# Mutating a nanobody against an acyl carrier protein

The target is an acyl carrier protein from an Anaerolineae bacterium.

Target sequence: MHISVPTTPFSLNQIVLWLTKVIAKEQQVAFSQIDSEAPFAELGLDSMSAVTLSGDLGTALNIELPPTLFWDCPNIVALARYLSEAVGVRTLQPH

Starting nanobody, numbered sequentially like the target: EVQLVESGGGLVQAGGSLRLSCVASGIIIEEDMLAWYRQPPGNERDWVATIYEDRILYADSVKGRFTVSRDNAKNTLYLQMNSLEPEDTATYYCWDFDNQIWGQGTLVTVSS

Folding the sequences together gives this model.
């Protein structure tokens, strides 16, 4: 699955929107039907898909992500917060 | 050949309105995540708004004054700017997240 990564600074709400798009495409469901606060299990995300997607996200973001990501973060909002800290810290550090 | 071209900028009095357009060519933006950014003179590029499907996000500074829309038949993204303030003076850019391309920008100057 090709995941387009934003190359500009973006807010928590933008990350939520982006993750909702990624999950909707992965689950082949309408974007408008996804509740960003619903548990991933209720969105139909099975264990194999969760591990695969954590790897794909890590590759797209060029960071290491745990294979347990979708269990450690129970919903899209929680995941967005996690990624915001992981990406934001690296993006905001001065060179 | 792939490009985004903004237009509609200009000089406007405070309290006025402008509508910016961003026309895409060489790509189809219908299913893309799109955004407006702006760069005030001498400052960094700031996020203004993002649109995907039926959801639109606005920066707090423009919420209630700016409206984003998309016309898929014209392959065009719009930014309707109302109640303009001098602080809205900037070069406005559109951005396509999926194709990772910027437009050239269109200058908006709001005079008091």
């Amino acid at each position: 699955m090709h995941i387009s990564v934003p190359t500009t600074p973006f807010s928590l709400n933008q990350i939520v929107l982006w993750l909702t798009k990624v999950i909707a495409k992965e689950q082949q469901v309408a974007f408008s039907q996804i509740d960003s606060e619903a548990p991933f299990a209720e969105l139909g995300l099975d264990s194999m898909s969760a591990v695969t997607l954590s790897g794909d996200l890590g590759t797209a973001l060029n960071i290491e992500l745990p294979p347990t990501l979708f269990w450690d973060c129970p919903n899209i909002v929680a995941l967005a917060r996690y990624l915001s800290e992981a990406v934001g810290v690296r993006t905001l550090q001065p060179h | 050949e792939v490009q985004l071209v903004e237009s509609g900028g200009g000089l406007v009095q405070a309290g006025g309105s402008l509508r910016l357009s961003c026309v895409a060519s060489g790509i189809i933006i219908e299913e893309d995540m799109l955004a407006w950014y702006r760069q005030p003179p001498g400052n960094e590029r700031d996020w203004v708004a993002t649109i995907y499907e039926d959801r639109i996000l606005y920066a707090d500074s423009v919420k209630g004054r700016f409206t984003v829309s998309r016309d898929n038949a014209k392959n065009t993204l719009y930014l309707q700017m109302n109640s303009l303030e001098p602080e809205d003076t900037a070069t406005y850019y559109c951005w396509d997240f999926d194709n990772q391309i910027w437009g050239q920008g269109t200058l908006v100057t709001v005079s008091s």

All structures and outcomes here are computed predictions, and none has been checked by experiment.

## Y52→F and R55→L

What follows when the binder's CDR2 loses a hydroxyl and a positive charge?

Result: Predicted affinity is lower, and the mutant has no reliable pose. In the starting design, both residues rest against target L17 and F31. Y52 also touches target K21, and R55 hydrogen-bonds to the backbone of target I34. Either mutation could be responsible.

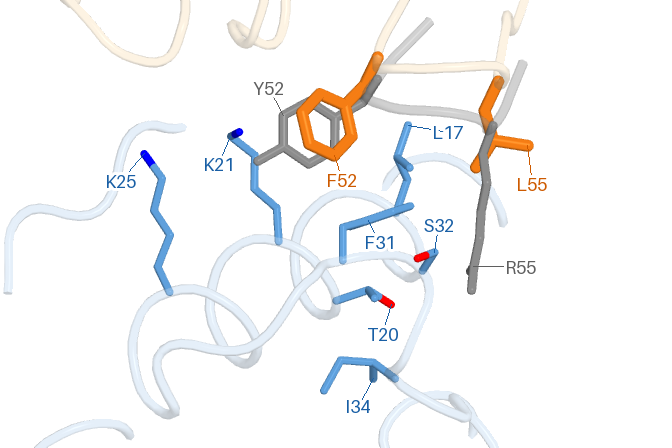
Y52→F and R55→L near target L17, K21, F31 and I34, with old side chains gray, new ones orange and target residues blue. Each close-up shows one of several predicted models, with close polar atoms joined by dashes; some don't hold up in repeat predictions, and the text doesn't count them.

## Y52→D and D98→E

How does the binder respond to an acid in CDR2 and a longer acid in CDR3?

Result: Predicted affinity drops. No dependable pose emerges. Aspartate may suit the hydrophobic target residues L17 and F31 poorly, while glutamate could misalign the salt bridge from binder D98 to target K21.

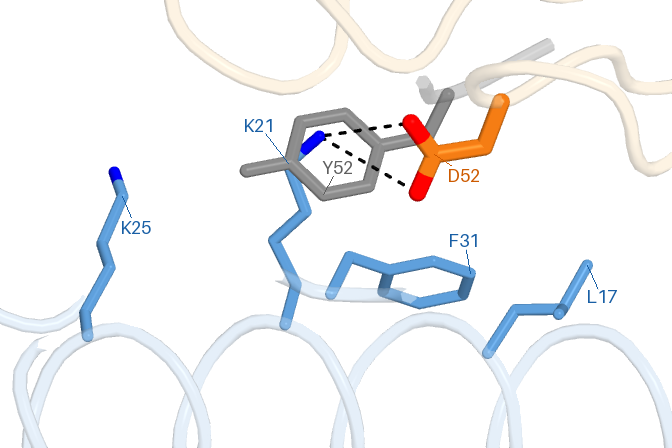
Y52→D beside target L17, K21 and F31.

## L57→I

Does moving a side-chain branch in CDR2 matter?

Result: Predicted affinity is higher, making this mutant the current lead. Isoleucine keeps leucine's contacts with target N13 and L17 and adds Q14. With size and hydrophobicity unchanged, the gain probably comes from a closer fit to this helix.

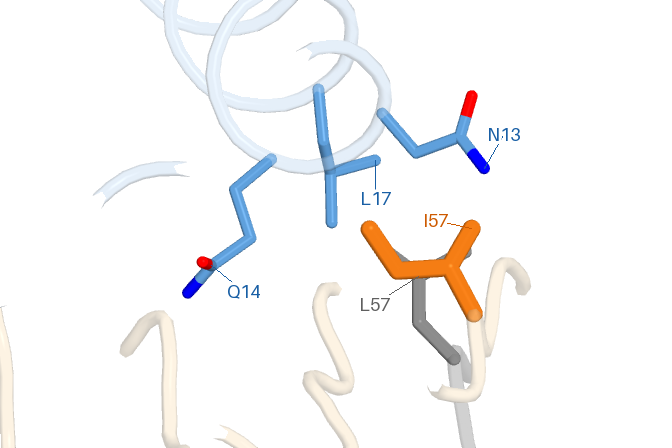
L57→I beside target N13, Q14 and L17.

## F97→S

What happens when a small polar residue replaces a CDR3 ring?

Result: Predicted affinity is about the same, so the current lead stays. Phenylalanine lies against target P6 and F10, whereas serine only grazes target S4 and P6. Binder Y37 and W47 lose contacts, and binder W102 reaches target T7. The ring appears dispensable.

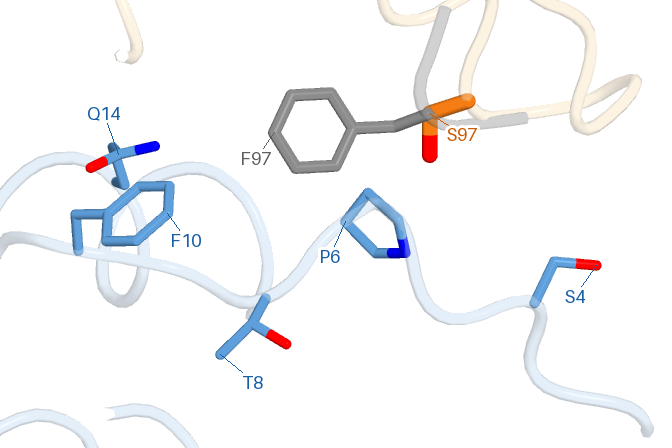
F97→S near target S4, P6 and F10.

## D54→W and R55→M

What do adjacent hydrophobic mutations do in CDR2?

Result: Predicted affinity is much lower. Binder D54 only brushes target F31 and S32, and methionine cannot reproduce R55's hydrogen bond to target I34. The mutant has no trustworthy pose, so the cause stays open.

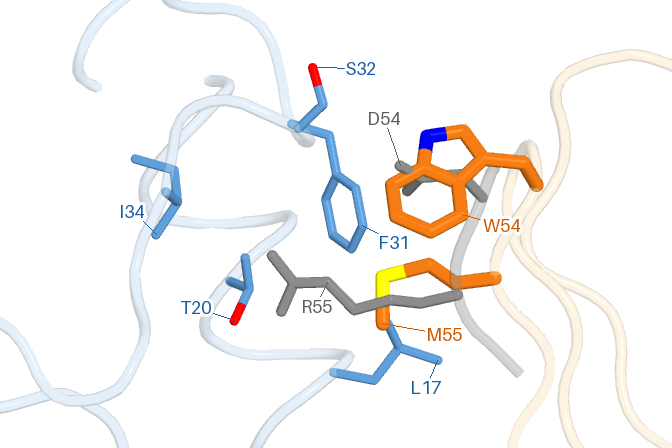
D54→W and R55→M near target F31, S32 and I34.

## T50→Y and R55→Y

How does a pair of new tyrosines fare in CDR2?

Result: Predicted affinity falls sharply, and placement becomes uncertain. Binder T50 hydrogen-bonds to target Q14 and touches L17, a spot that a large ring may crowd. R55's contribution cannot be separated in this mutant.

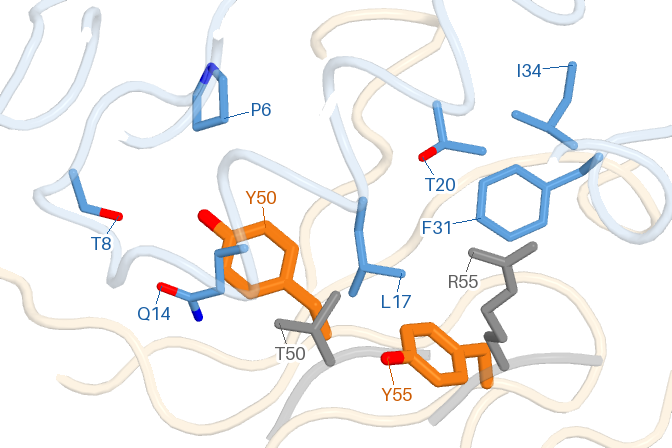
T50→Y and R55→Y near target Q14, L17 and F31.

## F97→G and D98→N

What is the effect of glycine and a neutral amide in CDR3?

Result: The mutant has far lower predicted affinity and no convincing pose. Asparagine lacks the charge for binder D98's salt bridge to target K21. Glycine gives up the packing against target P6 and F10 and may also loosen the loop.

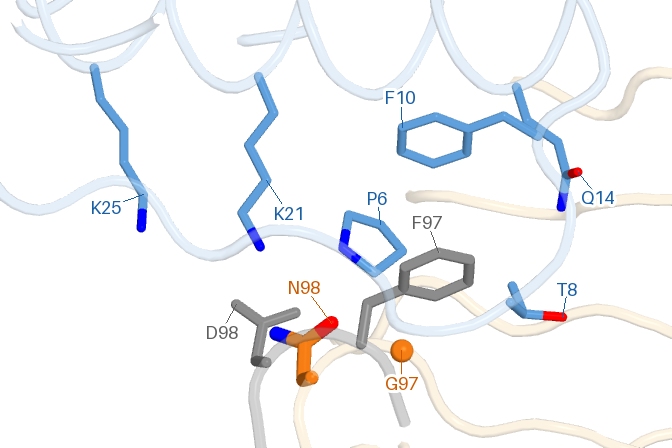
F97→G and D98→N near target P6, F10 and K21.

## T50→D

What does an acid do at this CDR2 position?

Result: Predicted affinity is much lower from this mutation alone. No reliable pose remains. Threonine offers a hydroxyl for target Q14 and a methyl suited to target L17, and burying a charge in its place is probably costly.

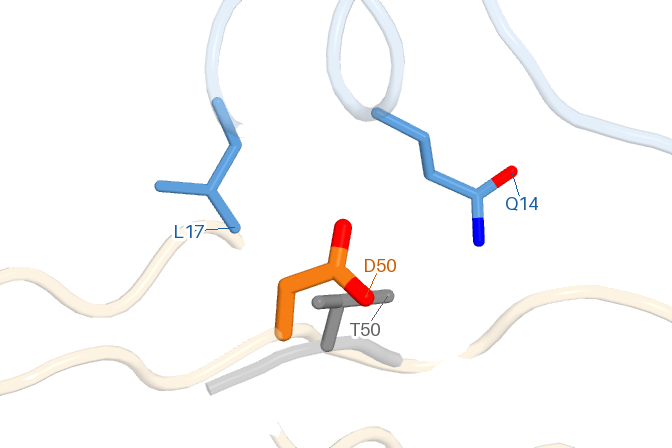
T50→D beside target Q14 and L17.

## Y52→E and D54→Y

What happens when a ring and an acid trade places in CDR2?

Result: A large drop in predicted affinity follows, without a dependable pose. Glutamate might pair with target K21, but probably covers target L17 and F31 less well than tyrosine. The mutation at binder 54, on the rim of the interface, could also contribute.

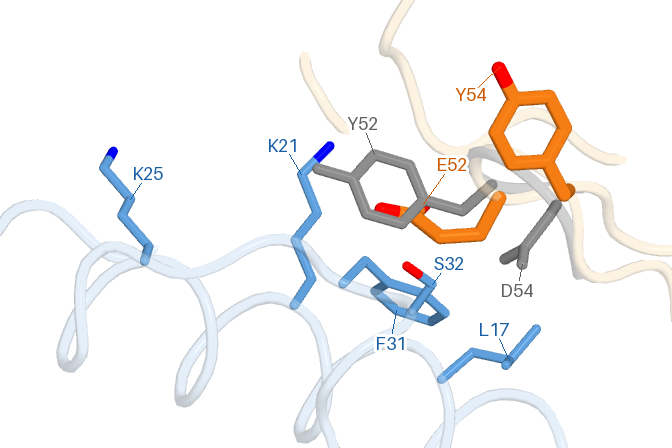
Y52→E and D54→Y near target L17, K21, F31 and S32.

## M33→E and R55→Y

How does an acid in CDR1 combine with a ring in CDR2?

Result: Predicted affinity is essentially unchanged, and neither mutation is kept. Binder E33 retains methionine's contact with target L17, loses W18 and forms a salt bridge with K21. Binder Y55 still covers target L17 and F31 but drops the bond to I34. The pose shifts, and binder T50 loses its bond to target Q14, so gains and losses may cancel. Tolerance of Y55 here points toward T50→Y as the earlier problem.

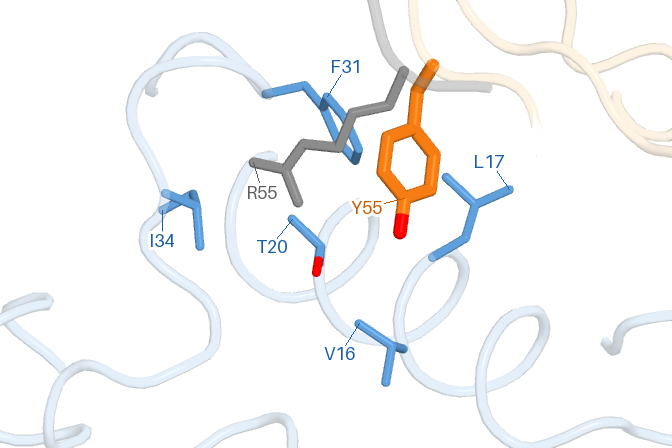
R55→Y beside target L17, F31 and I34.

## F97→I

What changes when this CDR3 side chain becomes aliphatic?

Result: Predicted affinity holds steady, as does the current lead. Isoleucine touches target P6 and F10 just as phenylalanine does, again suggesting that a ring is unnecessary.

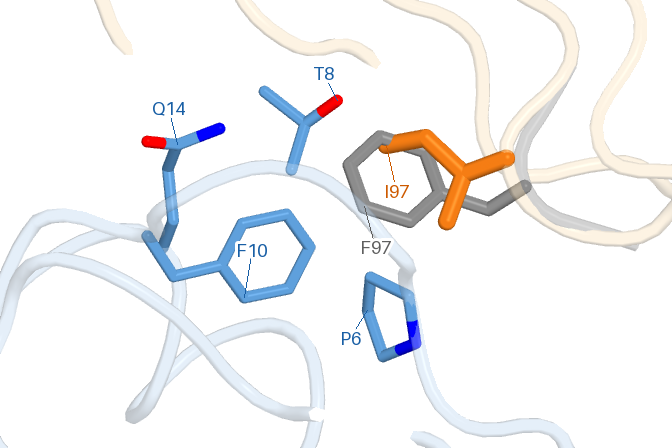
F97→I beside target P6 and F10.

## E53→W and I57→T

How do a large ring and a small polar residue fare together in CDR2?

Result: Predicted affinity barely moves, and the mutant is set aside. Tryptophan touches target F31, as glutamate does. Threonine gives up target Q14 and L17 but hydrogen-bonds to N13, while binder Y52 loses target L17. The new bond or the larger ring may offset the lost packing.

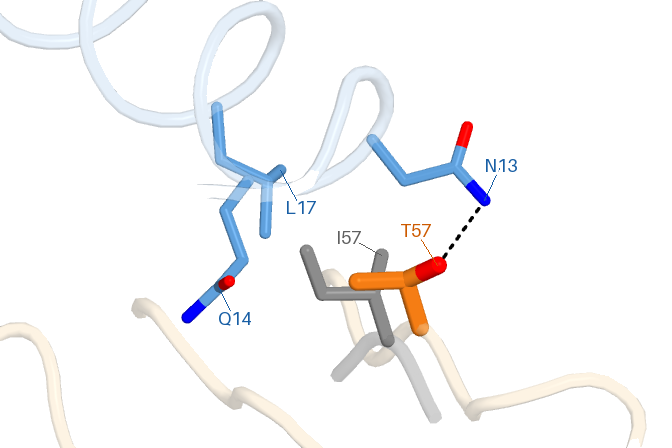
I57→T beside target N13, Q14 and L17.

## T50→A and Y52→K

What follows from trimming one CDR2 residue and making another positive?

Result: Predicted affinity is far lower, with no credible pose. Alanine cannot hydrogen-bond to target Q14, and lysine would bring a like charge near target K21, where tyrosine packs. Either or both may matter.

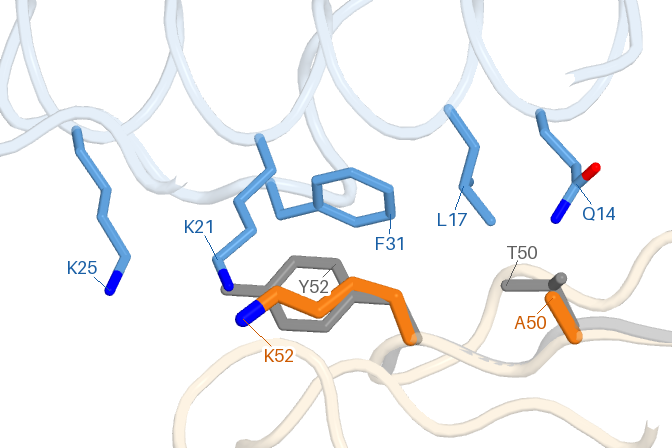
T50→A and Y52→K, laid onto the earlier design's pose, near target Q14, L17 and K21.

## D98→L

What does a hydrophobic residue do in place of this CDR3 acid?

Result: Predicted affinity drops steeply. The mutant cannot be placed reliably, and leucine cannot form a salt bridge with target K21. As a lone mutation, this is the clearest evidence that binder D98 matters.

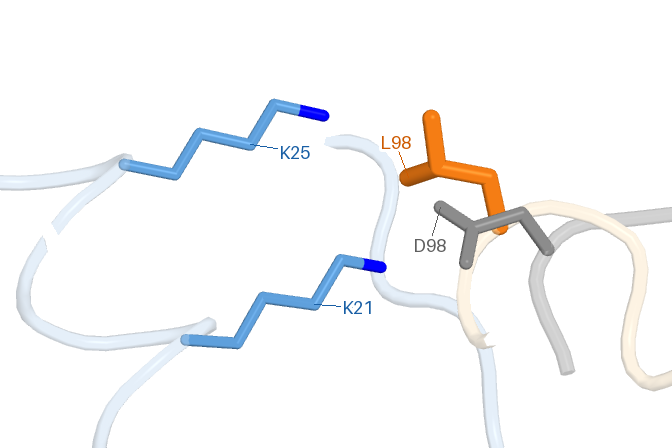
D98→L near target K21 and K25.

## Y52→M and Q100→D

How does a flexible side chain in CDR2 combine with an acid in CDR3?

Result: Predicted affinity is much higher, and this mutant becomes the current lead. Methionine keeps target K21 and F31 but loses L17. Binder 100 trades a hydrogen bond to the backbone of target V5 for packing and a hydrogen bond with T7. The backbone of binder E31 also gains a bond to target K21. Methionine may mold to the surface while aspartate secures the target's loop, but neither can be credited alone.

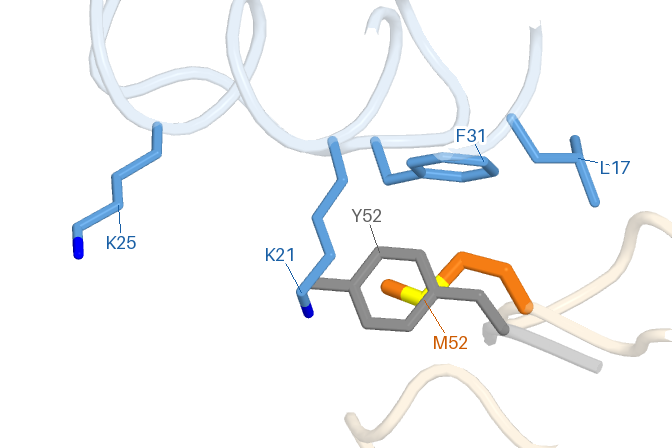
Y52→M beside target L17, K21 and F31.

## W95→Y

What does a smaller ring do at the base of CDR3?

Result: Predicted affinity is lower. Tyrosine keeps tryptophan's contact with target T8 but exchanges F10 for P6. Binder M33 also loses target F10, and binder F97 loses target S4 and V5. The broader ring may support packing along this loop.

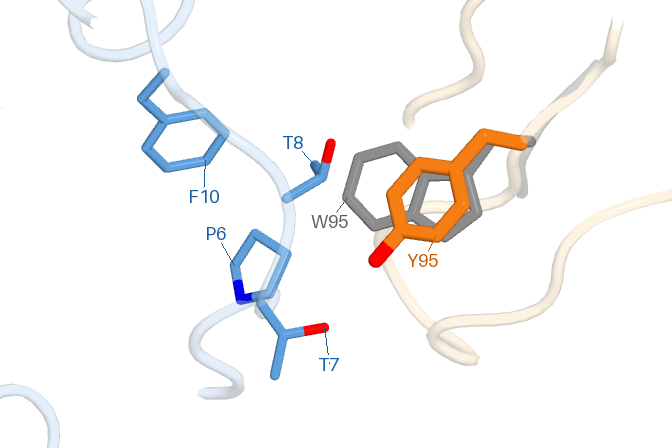
W95→Y beside target P6, T8 and F10.

## I57→E

How does a negative charge fare at this CDR2 position?

Result: The mutant's predicted affinity is far lower. Glutamate touches target N13 but loses Q14 and L17. Other contacts rearrange, with binder M33 and W95 leaving target F10. Threonine's tolerated loss of the same helix contacts suggests that charge or shape adds to the cost here.

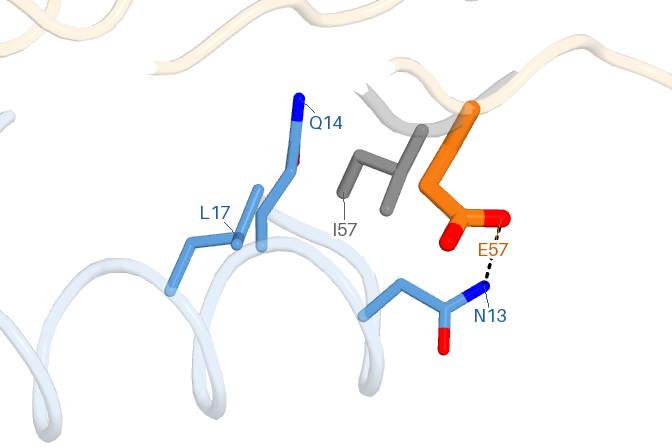
I57→E beside target N13, Q14 and L17.

## D54→S and I57→V

What happens when two CDR2 side chains shrink?

Result: Predicted affinity falls a long way. Serine makes no lasting target contact, and valine keeps target N13 and L17 but loses Q14. These small changes do not explain so large a drop. Every mutant lacking binder D54 has fared poorly, hinting at a role in loop shape, though none isolates it.

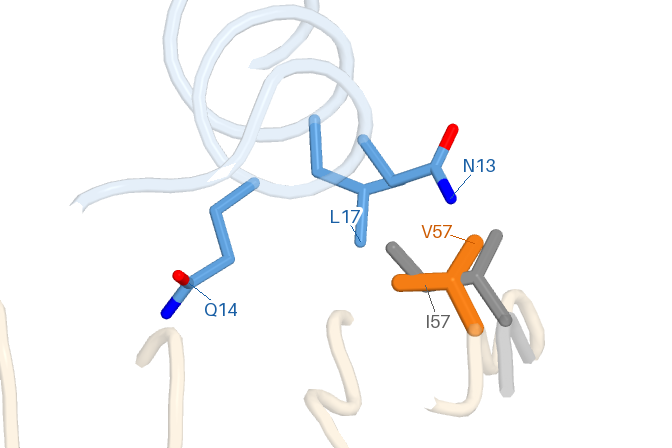
I57→V beside target N13, Q14 and L17.

## F97→Q

What does a long, neutral polar side chain do in CDR3?

Result: Predicted affinity is higher, and the mutant takes over as the current lead. Phenylalanine's packing against target S4, V5, P6, F10 and W18 gives way to hydrogen bonds with S4, involving both residues' backbones. Binder Y37 moves from target T8 and Q14 to T7, and binder M33 trades target F10 for K21. Glutamine may satisfy polar groups that serine, tried in an earlier lead, could not reach.

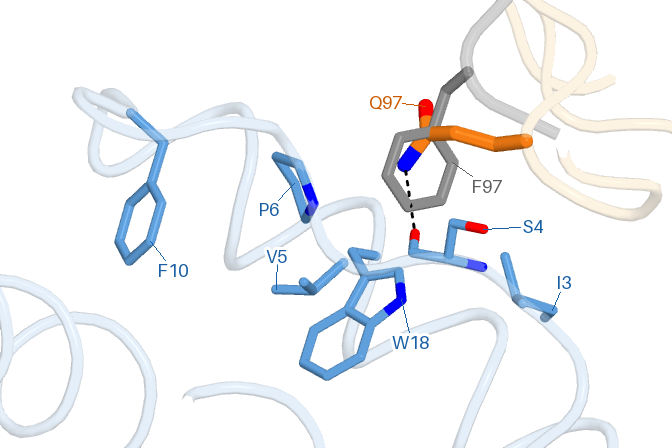
F97→Q near target S4, V5, P6, F10 and W18.

## What this target wants from a binder

The best design carries Y52→M, L57→I, F97→Q and Q100→D. Its predicted affinity is much higher than at the start, and its interface is modelled with confidence.

Final sequence: EVQLVESGGGLVQAGGSLRLSCVASGIIIEEDMLAWYRQPPGNERDWVATIMEDRIIYADSVKGRFTVSRDNAKNTLYLQMNSLEPEDTATYYCWDQDNDIWGQGTLVTVSS

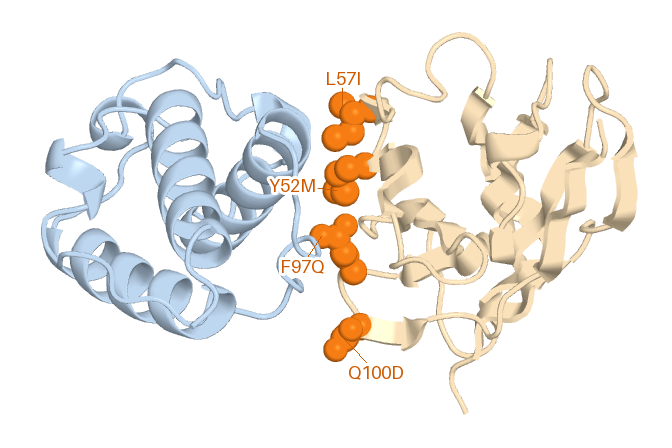
The whole final complex, with the target pale blue, the binder pale orange and side chains that differ from the start as orange spheres.

The predictions favor covering target L17, W18 and F31 with hydrophobic surface, supplied by binder M33, T50, M52, R55 and I57. Position 50 appears to need a compact, uncharged residue such as threonine. Isoleucine is the preferred fit at 57, against target N13, Q14 and L17.

They also favor aspartate at binder 98, paired with target K21. The target's N-terminal loop suits a mix of shape and hydrogen bonding: binder W95 lies against target S4, P6 and T7, binder Q97 bonds to target S4, and framework Y37 bonds to target T7. M52 and D100 are supported only as a pair, and D100 is not among the final contacts.

The predictions argue against acids at binder 50 or 57, leucine at 98 and a smaller ring at 95. Charged residues at 52 and replacements for D54 also look risky, although that evidence comes only from double mutants.